Fitting a minibinder to a DjlA N-terminal domain

The site on this target, a co-chaperone DjlA N-terminal domain-containing protein, poses a problem of mixed chemistry. Its helices expose nonpolar side chains, but beside them lie a polar loop and clusters of carboxylates. A binder has to cover the greasy surface without stripping water from polar groups it cannot pair with. Every structure and binding effect described here is computed rather than measured.

Target sequence: MPDSLPSFSPCDALVAVMVAVSASDQNPRTAELLAIERAVNHTPVFADYDIDRIRAVSQTVVTLFEEEDGLDALFGLVRDALPQKLFDTAYVLACDVAASDGRLGEIEAEMLAEIRDQLEIARLHAAAIELAARARHRVL

Starting binder, 72 residues: GIDRDQARRAFLFFFYWAFVGDPRGFDVNDDDDMRELKRRIAENPELLDLYERLPEKYVEAMERLVERRRGR

Folding the sequences together gives this model.
Amino acid sequence: MPDSLPSFSPCDALVAVMVAVSASDQNPRTAELLAIERAVNHTPVFADYDIDRIRAVSQTVVTLFEEEDGLDALFGLVRDALPQKLFDTAYVLACDVAASDGRLGEIEAEMLAEIRDQLEIARLHAAAIELAARARHRVL
Amino acid sequence: GIDRDQARRAFLFFFYWAFVGDPRGFDVNDDDDMRELKRRIAENPELLDLYERLPEKYVEAMERLVERRRGR
Repeated sequence: MPDSLPSFSPCDALVAVMVAVSASDQNPRTAELLAIERAVNHTPVFADYDIDRIRAVSQTVVTLFEEEDGLDALFGLVRDALPQKLFDTAYVLACDVAASDGRLGEIEAEMLAEIRDQLEIARLHAAAIELAARARHRVL
Repeated sequence: GIDRDQARRAFLFFFYWAFVGDPRGFDVNDDDDMRELKRRIAENPELLDLYERLPEKYVEAMERLVERRRGR
């Protein structure tokens, strides 16, 4: 091959973050899975992304749990693949998945906190992102 | 701690989505639905080894996440 193909792209890393949030929900519903697909279909960073990659990334995330420190391995992979300018984008997408089907569970809240720490999301940015996600998912 | 039984149910729902197909219509709080998900996973012999191992590994990872964050 003329150049190495990336095995884990920046967009794969964004999907992996959303998948990790979905996997941490103790009451998963179809709505969260659809939220991941909607994000890939509608967020500009994914304009050239192959949507069939969502399953491949999901399988990668699931199989990393075989490792003793699988969650640490996941975040290492994400940090290596994702440019810093997209760290806030990752948290935006994480919060939208978390907000897609109601009340935030304990494990899901801890996963969001871990994402904030691992991607060094500034406190004011996190508050704004979280408020926007809640506002976007409010119902009458 | 976490609710380990609920965590295993949630994981199996996600595992089905990742490896088998759309779990639309399955409710993790319905024992008959969860039995059916398990049955469909088990019908795929390529997945049996993962299906037998991964739920406990997932539960352990989620316990470590909660413990790590409380202990920091």

The binder's first helix lays Phe11, Phe14, Trp17 and Phe19 against a target surface that includes Val19, Ala23, Leu33 and Val62. Its third helix crosses the target's Phe65 and Ile107, with arginines reaching the acidic residues nearby. Each step changes the binder and is compared with the parent, the best design up to that point.

We begin with phenylalanine 14 to leucine and leucine 65 to phenylalanine, and predicted binding is improved. The new ring at 65 keeps the leucine's contacts with the target's Leu71, Glu110, Met111 and Glu114 and adds Ile107. Leu14 still meets the target's Ala23 and Val62 but gives up Val19, which binder Trp17 now reaches, along with Ile36. The gain may come from redistributing bulk, though neither change can be credited alone. Both are carried forward.

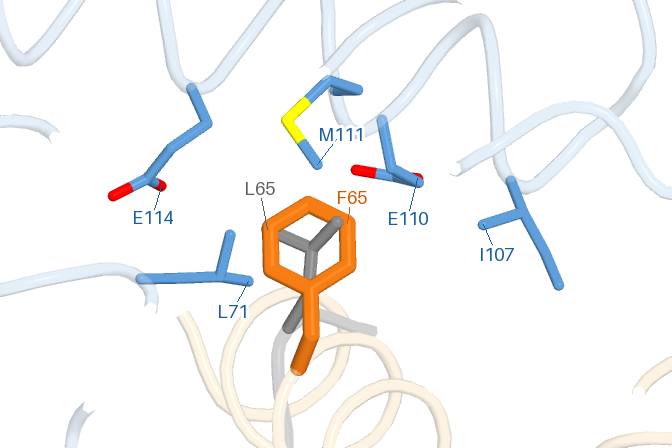
Leucine 65 to phenylalanine beside target Leu71, Ile107, Glu110, Met111 and Glu114, with the old side chain gray, the new one orange and the target's residues blue. Only one of the repeated predictions is pictured each time, with dashes for its possible hydrogen bonds; the description keeps to bonds found in a majority of the models.

With arginine 53 to asparagine and arginine 70 to phenylalanine, the design ranks far worse. In the parent, Arg53 forms a salt bridge with the target's Glu66 and Arg70 grazes Glu106. The variant cannot be placed reliably, so we can only suspect that losing positive charge opposite an acidic surface is costly.

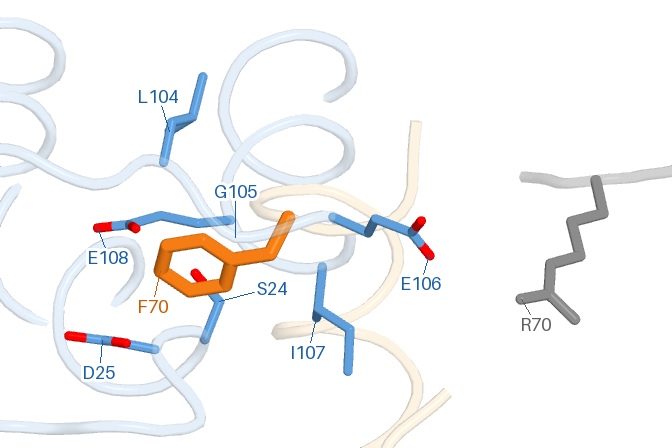
Arginine 70 to phenylalanine near target Glu106, Ile107 and Glu108, with the variant overlaid on the parent's pose.

Glycine 25 to histidine with lysine 57 to methionine is predicted to be strongly deleterious. Met57 lies against the target's Glu66 as the lysine does, but offers it no charge. His25 loses the glycine's slight touch on target Thr30 and may strain the loop. The parent stays.

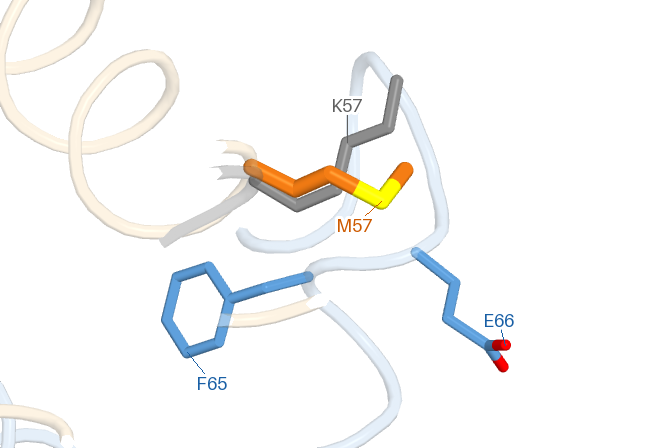
Lysine 57 to methionine beside target Phe65 and Glu66.

Changing lysine 57 to valine and tyrosine 58 to glycine greatly reduces predicted binding. Tyr58 covers the target's Phe65 and hydrogen-bonds to Gln26 and the Ala23 backbone. Glycine does none of this and is a poor helix former besides. Val57 still touches target Glu66, again without a charge.

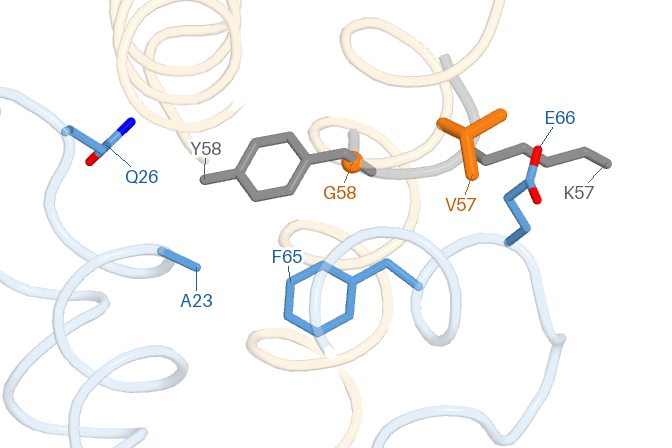
Tyrosine 58 to glycine and lysine 57 to valine, with target Ala23, Gln26, Phe65 and Glu66.

Next come phenylalanine 11 to methionine and phenylalanine 13 to histidine, which are predicted to impair binding. Met11 keeps the target's Val62 and adds Phe65, while His13 retains Pro28, Arg29 and Leu33. The contacts do not explain the loss, although a flexible chain and a smaller, polar ring may bury this surface less well.

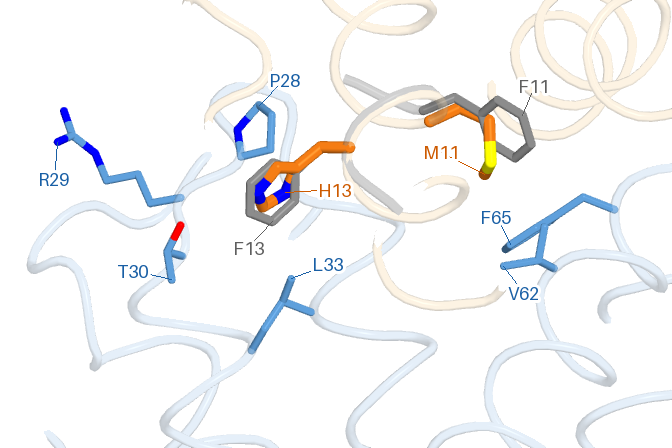
Phenylalanine 13 to histidine and phenylalanine 11 to methionine, with target Pro28, Arg29, Leu33, Val62 and Phe65.

The variant with valine 20 to tryptophan and glycine 21 to glutamate is predicted to bind much more weakly. Both original residues only brush the target's Arg55. The tryptophan does no more, and the glutamate finds no lasting partner. The cost may lie within the binder, since glycine at a helix end often adopts backbone angles that other residues resist.

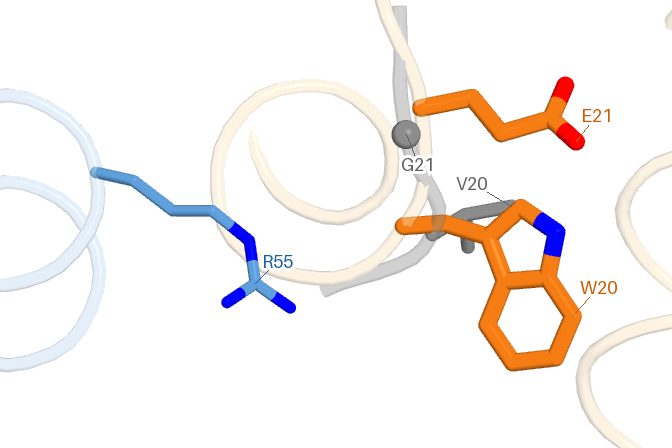
Valine 20 to tryptophan and glycine 21 to glutamate near target Arg55.

Alanine 18 to tyrosine with valine 20 to glutamate ranks worse. Tyr18 reaches beyond the alanine to the target's Val19 and Val62 and hydrogen-bonds to Ser22, while Glu20 makes no stable contact. However, binder Trp17 loses target Val19 and Ile36, and binder Leu14 loses Val62. The large ring appears to take its surface at its neighbors' expense.

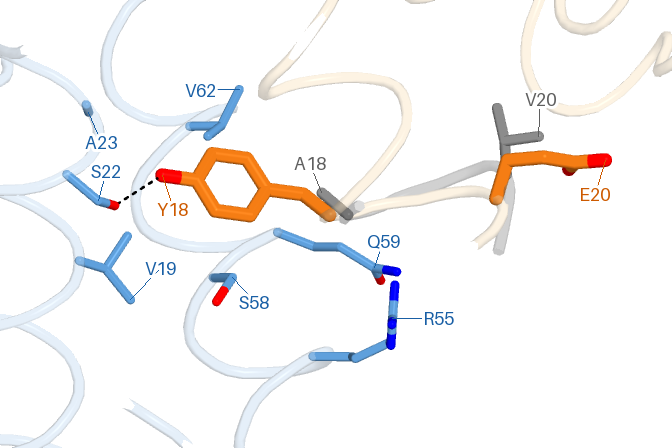
Alanine 18 to tyrosine and valine 20 to glutamate, with target Val19, Ser22, Arg55, Ser58, Gln59 and Val62.

Arginine 24 to aspartate, made alone, is predicted to improve binding. The arginine hardly reaches the target's Thr30, whereas the aspartate sits against it and forms a hydrogen bond. Further along the loop, binder Val28 gains contact with target Pro28, and binder Asn29 bonds to Asn27. A short carboxylate is a good acceptor for a threonine and probably helps seat the loop. This design becomes the parent.

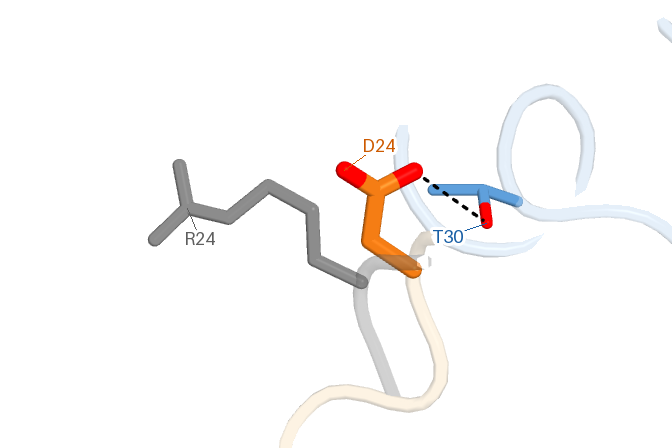
Arginine 24 to aspartate beside target Thr30.

Predicted binding is sharply reduced by tryptophan 17 to leucine with proline 23 to serine. The indole spans the target's Val19, Leu33, Ile54 and Ser58, but leucine reaches only Leu33. Ser23 gives up the proline's contact with that same residue, and the bond from binder Asp24 to target Thr30 disappears. The likely result is an underfilled hydrophobic patch beside a looser loop.

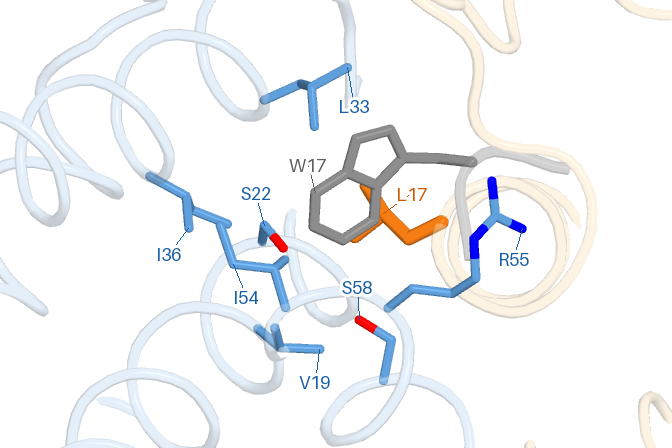
Tryptophan 17 to leucine among target Val19, Leu33, Ile36, Ile54 and Ser58.

Isoleucine 2 to leucine with phenylalanine 65 to lysine leaves predicted binding essentially unchanged. The pose shifts, and Lys65 trades the ring's contacts with target Ile107, Glu110 and Met111 for salt bridges to Asp69 and Asp72. Leu2 only skims target Ile107, and binder Gln6 leaves Gln26. Charge pairing seems to offset the lost packing, but the parent is kept.

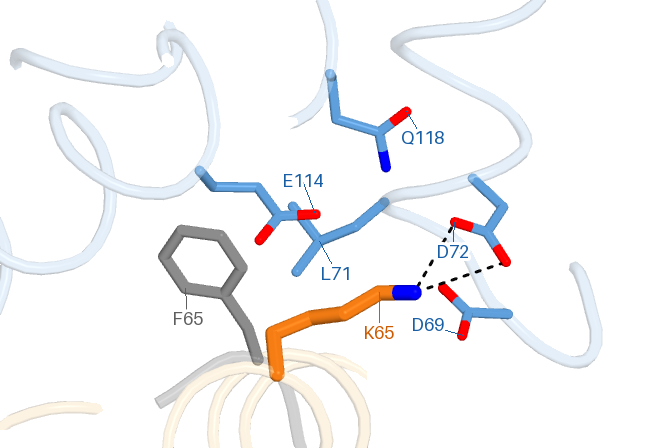
Phenylalanine 65 to lysine near target Asp69, Leu71, Asp72 and Glu114, with the old binder overlaid on the new pose.

Phenylalanine 11 to leucine and asparagine 29 to isoleucine together rank far worse. Leu11 fails to keep the ring's contact with the target's Val62, and Ile29 has no amide to bond with Asn27. The binder shifts and also loses its hold on target Thr30 and its Ile2 contact with Ile107, suggesting that one or both original residues help position it.

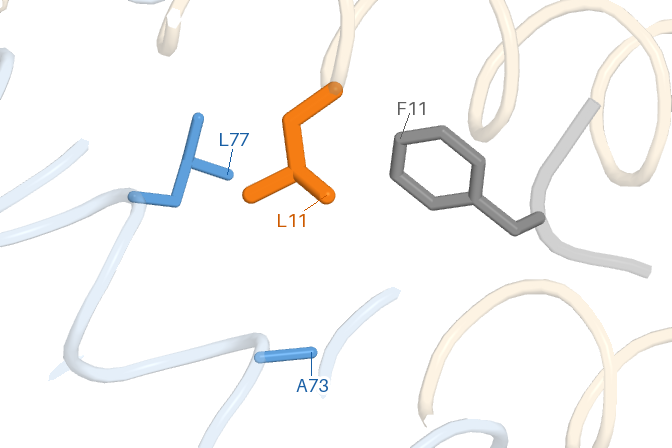
Phenylalanine 11 to leucine with target Ala73 and Leu77, the old binder overlaid on the new pose.

On its own, phenylalanine 19 to tyrosine is predicted to be deleterious. Either ring rests on the target's Gln59 and Val62, and the added hydroxyl finds no hydrogen bond there. Binder Leu54 loses target Thr63, but the contacts otherwise offer little explanation.

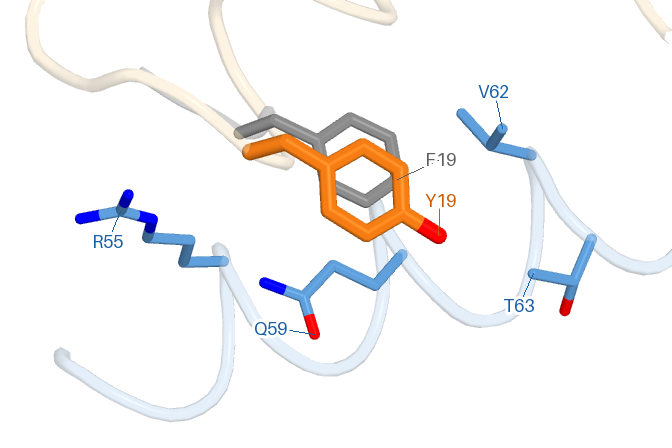
Phenylalanine 19 to tyrosine beside target Arg55, Gln59, Val62 and Thr63.

Glutamine 6 to glutamate with aspartate 24 to serine is predicted to bind more weakly. Gln6 hydrogen-bonds to the target's Asn27 and the Gln26 backbone. Glutamate has the same shape but cannot donate a hydrogen bond, which may be why it barely meets Gln26. Ser24 likewise loses the bond to target Thr30.

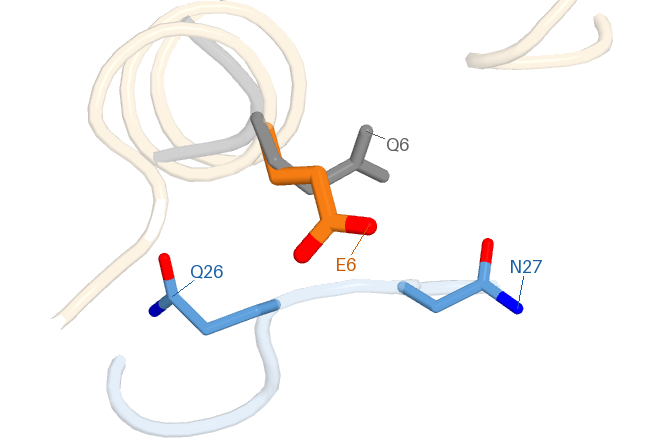
Glutamine 6 to glutamate beside target Gln26 and Asn27.

For leucine 14 to methionine with tyrosine 58 to lysine, predicted binding is much reduced. Met14 leaves the target's Val62 for Ser22 and Leu33, while keeping Ala23. Lys58 preserves the bond to the target's Ala23 backbone and still touches Phe65, but a thin, charged chain is probably a poor substitute for a ring there. Binder Asp24 also comes away from target Thr30.

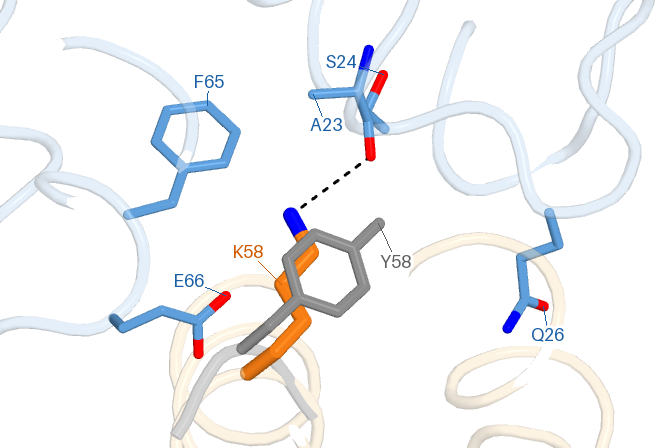
Tyrosine 58 to lysine with target Ala23, Gln26, Phe65 and Glu66.

Glutamine 6 to lysine and leucine 14 to arginine are predicted to impair binding severely. Arg14 hydrogen-bonds to the target's Ser22 and forms a salt bridge with Glu32, but abandons Val62. Lys6 touches target Gln26 without the glutamine's hydrogen bonds. The new polar contacts may not repay those losses and the cost of burying a guanidinium.

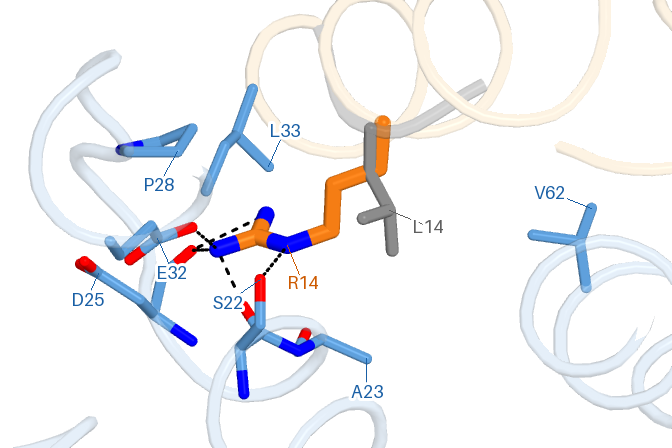
Leucine 14 to arginine among target Ser22, Ala23, Pro28, Glu32 and Val62.

Valine 28 to alanine with tyrosine 58 to glutamate ranks far worse. The parent's valine rests on target Pro28, and its tyrosine on Ala23 and Phe65. No trustworthy pose emerges for the variant, but putting a carboxylate by this nonpolar surface, close to target Glu66, is plausibly unfavorable.

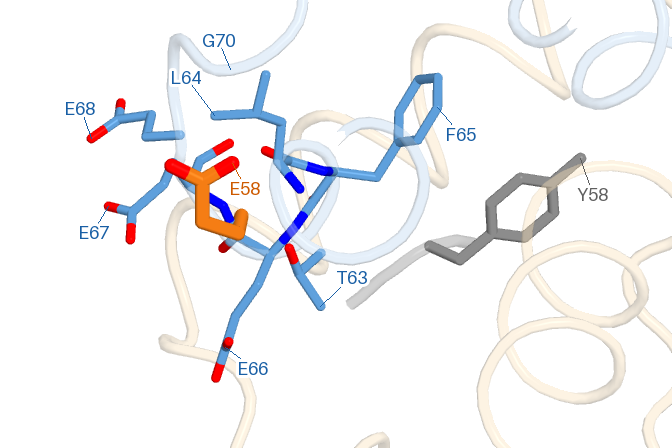
Tyrosine 58 to glutamate near target Phe65, Glu66 and Glu68, with the variant overlaid on the parent's pose.

Phenylalanine 13 to tyrosine with proline 55 to valine is predicted to be beneficial. Tyr13 gives up the target's Leu33 but stays on Pro28 and Arg29, and now hydrogen-bonds to both the side chain and backbone of Thr30. Neither residue at 55 engages the target. The hydroxyl is the visible explanation, though the valine could act through the binder's fold. Both changes enter the parent.

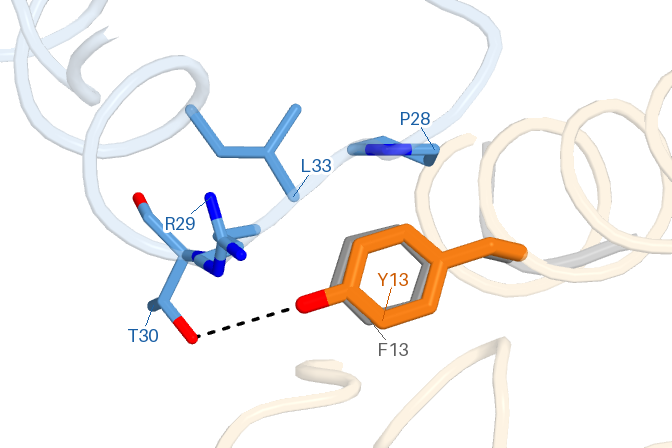
Phenylalanine 13 to tyrosine with target Pro28, Arg29, Thr30 and Leu33.

Phenylalanine 19 to tyrosine, tried again on this parent, is predicted to be neutral. The ring keeps the target's Gln59 but loses Val62, and again gains no hydrogen bond. The contacts do not show why the outcome differs from before. Phe19 stays.

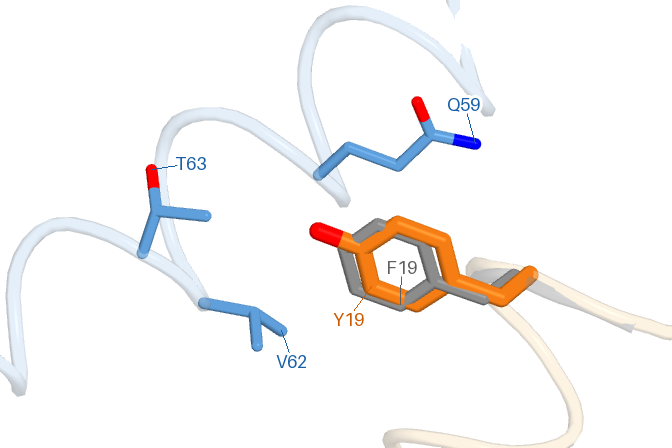
Phenylalanine 19 to tyrosine beside target Gln59, Val62 and Thr63.

The best design therefore differs from the start by Tyr13, Leu14, Asp24, Val55 and Phe65. It ranks far better than the starting binder, and its interface is modelled with confidence.

Final binder: GIDRDQARRAFLYLFYWAFVGDPDGFDVNDDDDMRELKRRIAENPELLDLYERLVEKYVEAMERFVERRRGR

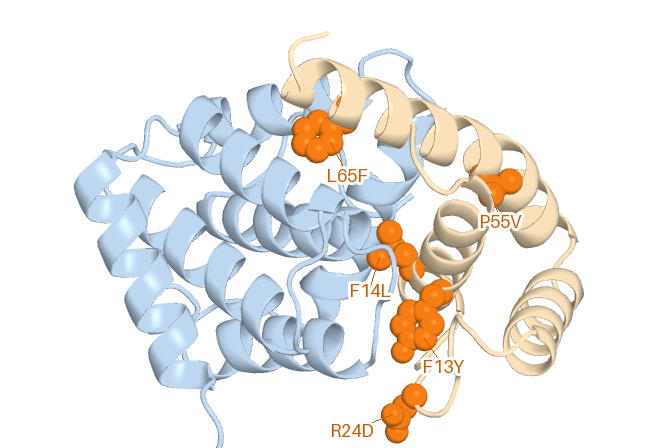
The final complex, with the target pale blue, the binder pale orange and the side chains that differ from the start as orange spheres.

What the predictions favor is a closely fitted nonpolar center, with the caveat that most changes come in pairs. Binder Trp17 spans the target's Val19, Leu33, Ile36 and Ile54, with leucine at 14 and a small residue at 18 beside it. Phenylalanines at 11 and 19 cover the target's Val62, and Tyr58 combines a ring on target Phe65 with hydrogen bonding. Binder position 65 suits phenylalanine, although lysine appears tolerated in a shifted pose.

Around that center, the predictions favor well-placed polar partners: binder Tyr13 and Asp24 for the target's Thr30, and the amides of binder Gln6 and Asn29 for Gln26 and Asn27. Positive residues at binder positions 53, 57, 68, 69 and 70 face the target's carboxylates. The things to avoid are shrinking Trp17, replacing Tyr58, putting charge at 14, removing basic residues opposite target Glu66, and disturbing the glycines and proline of the binder's loop.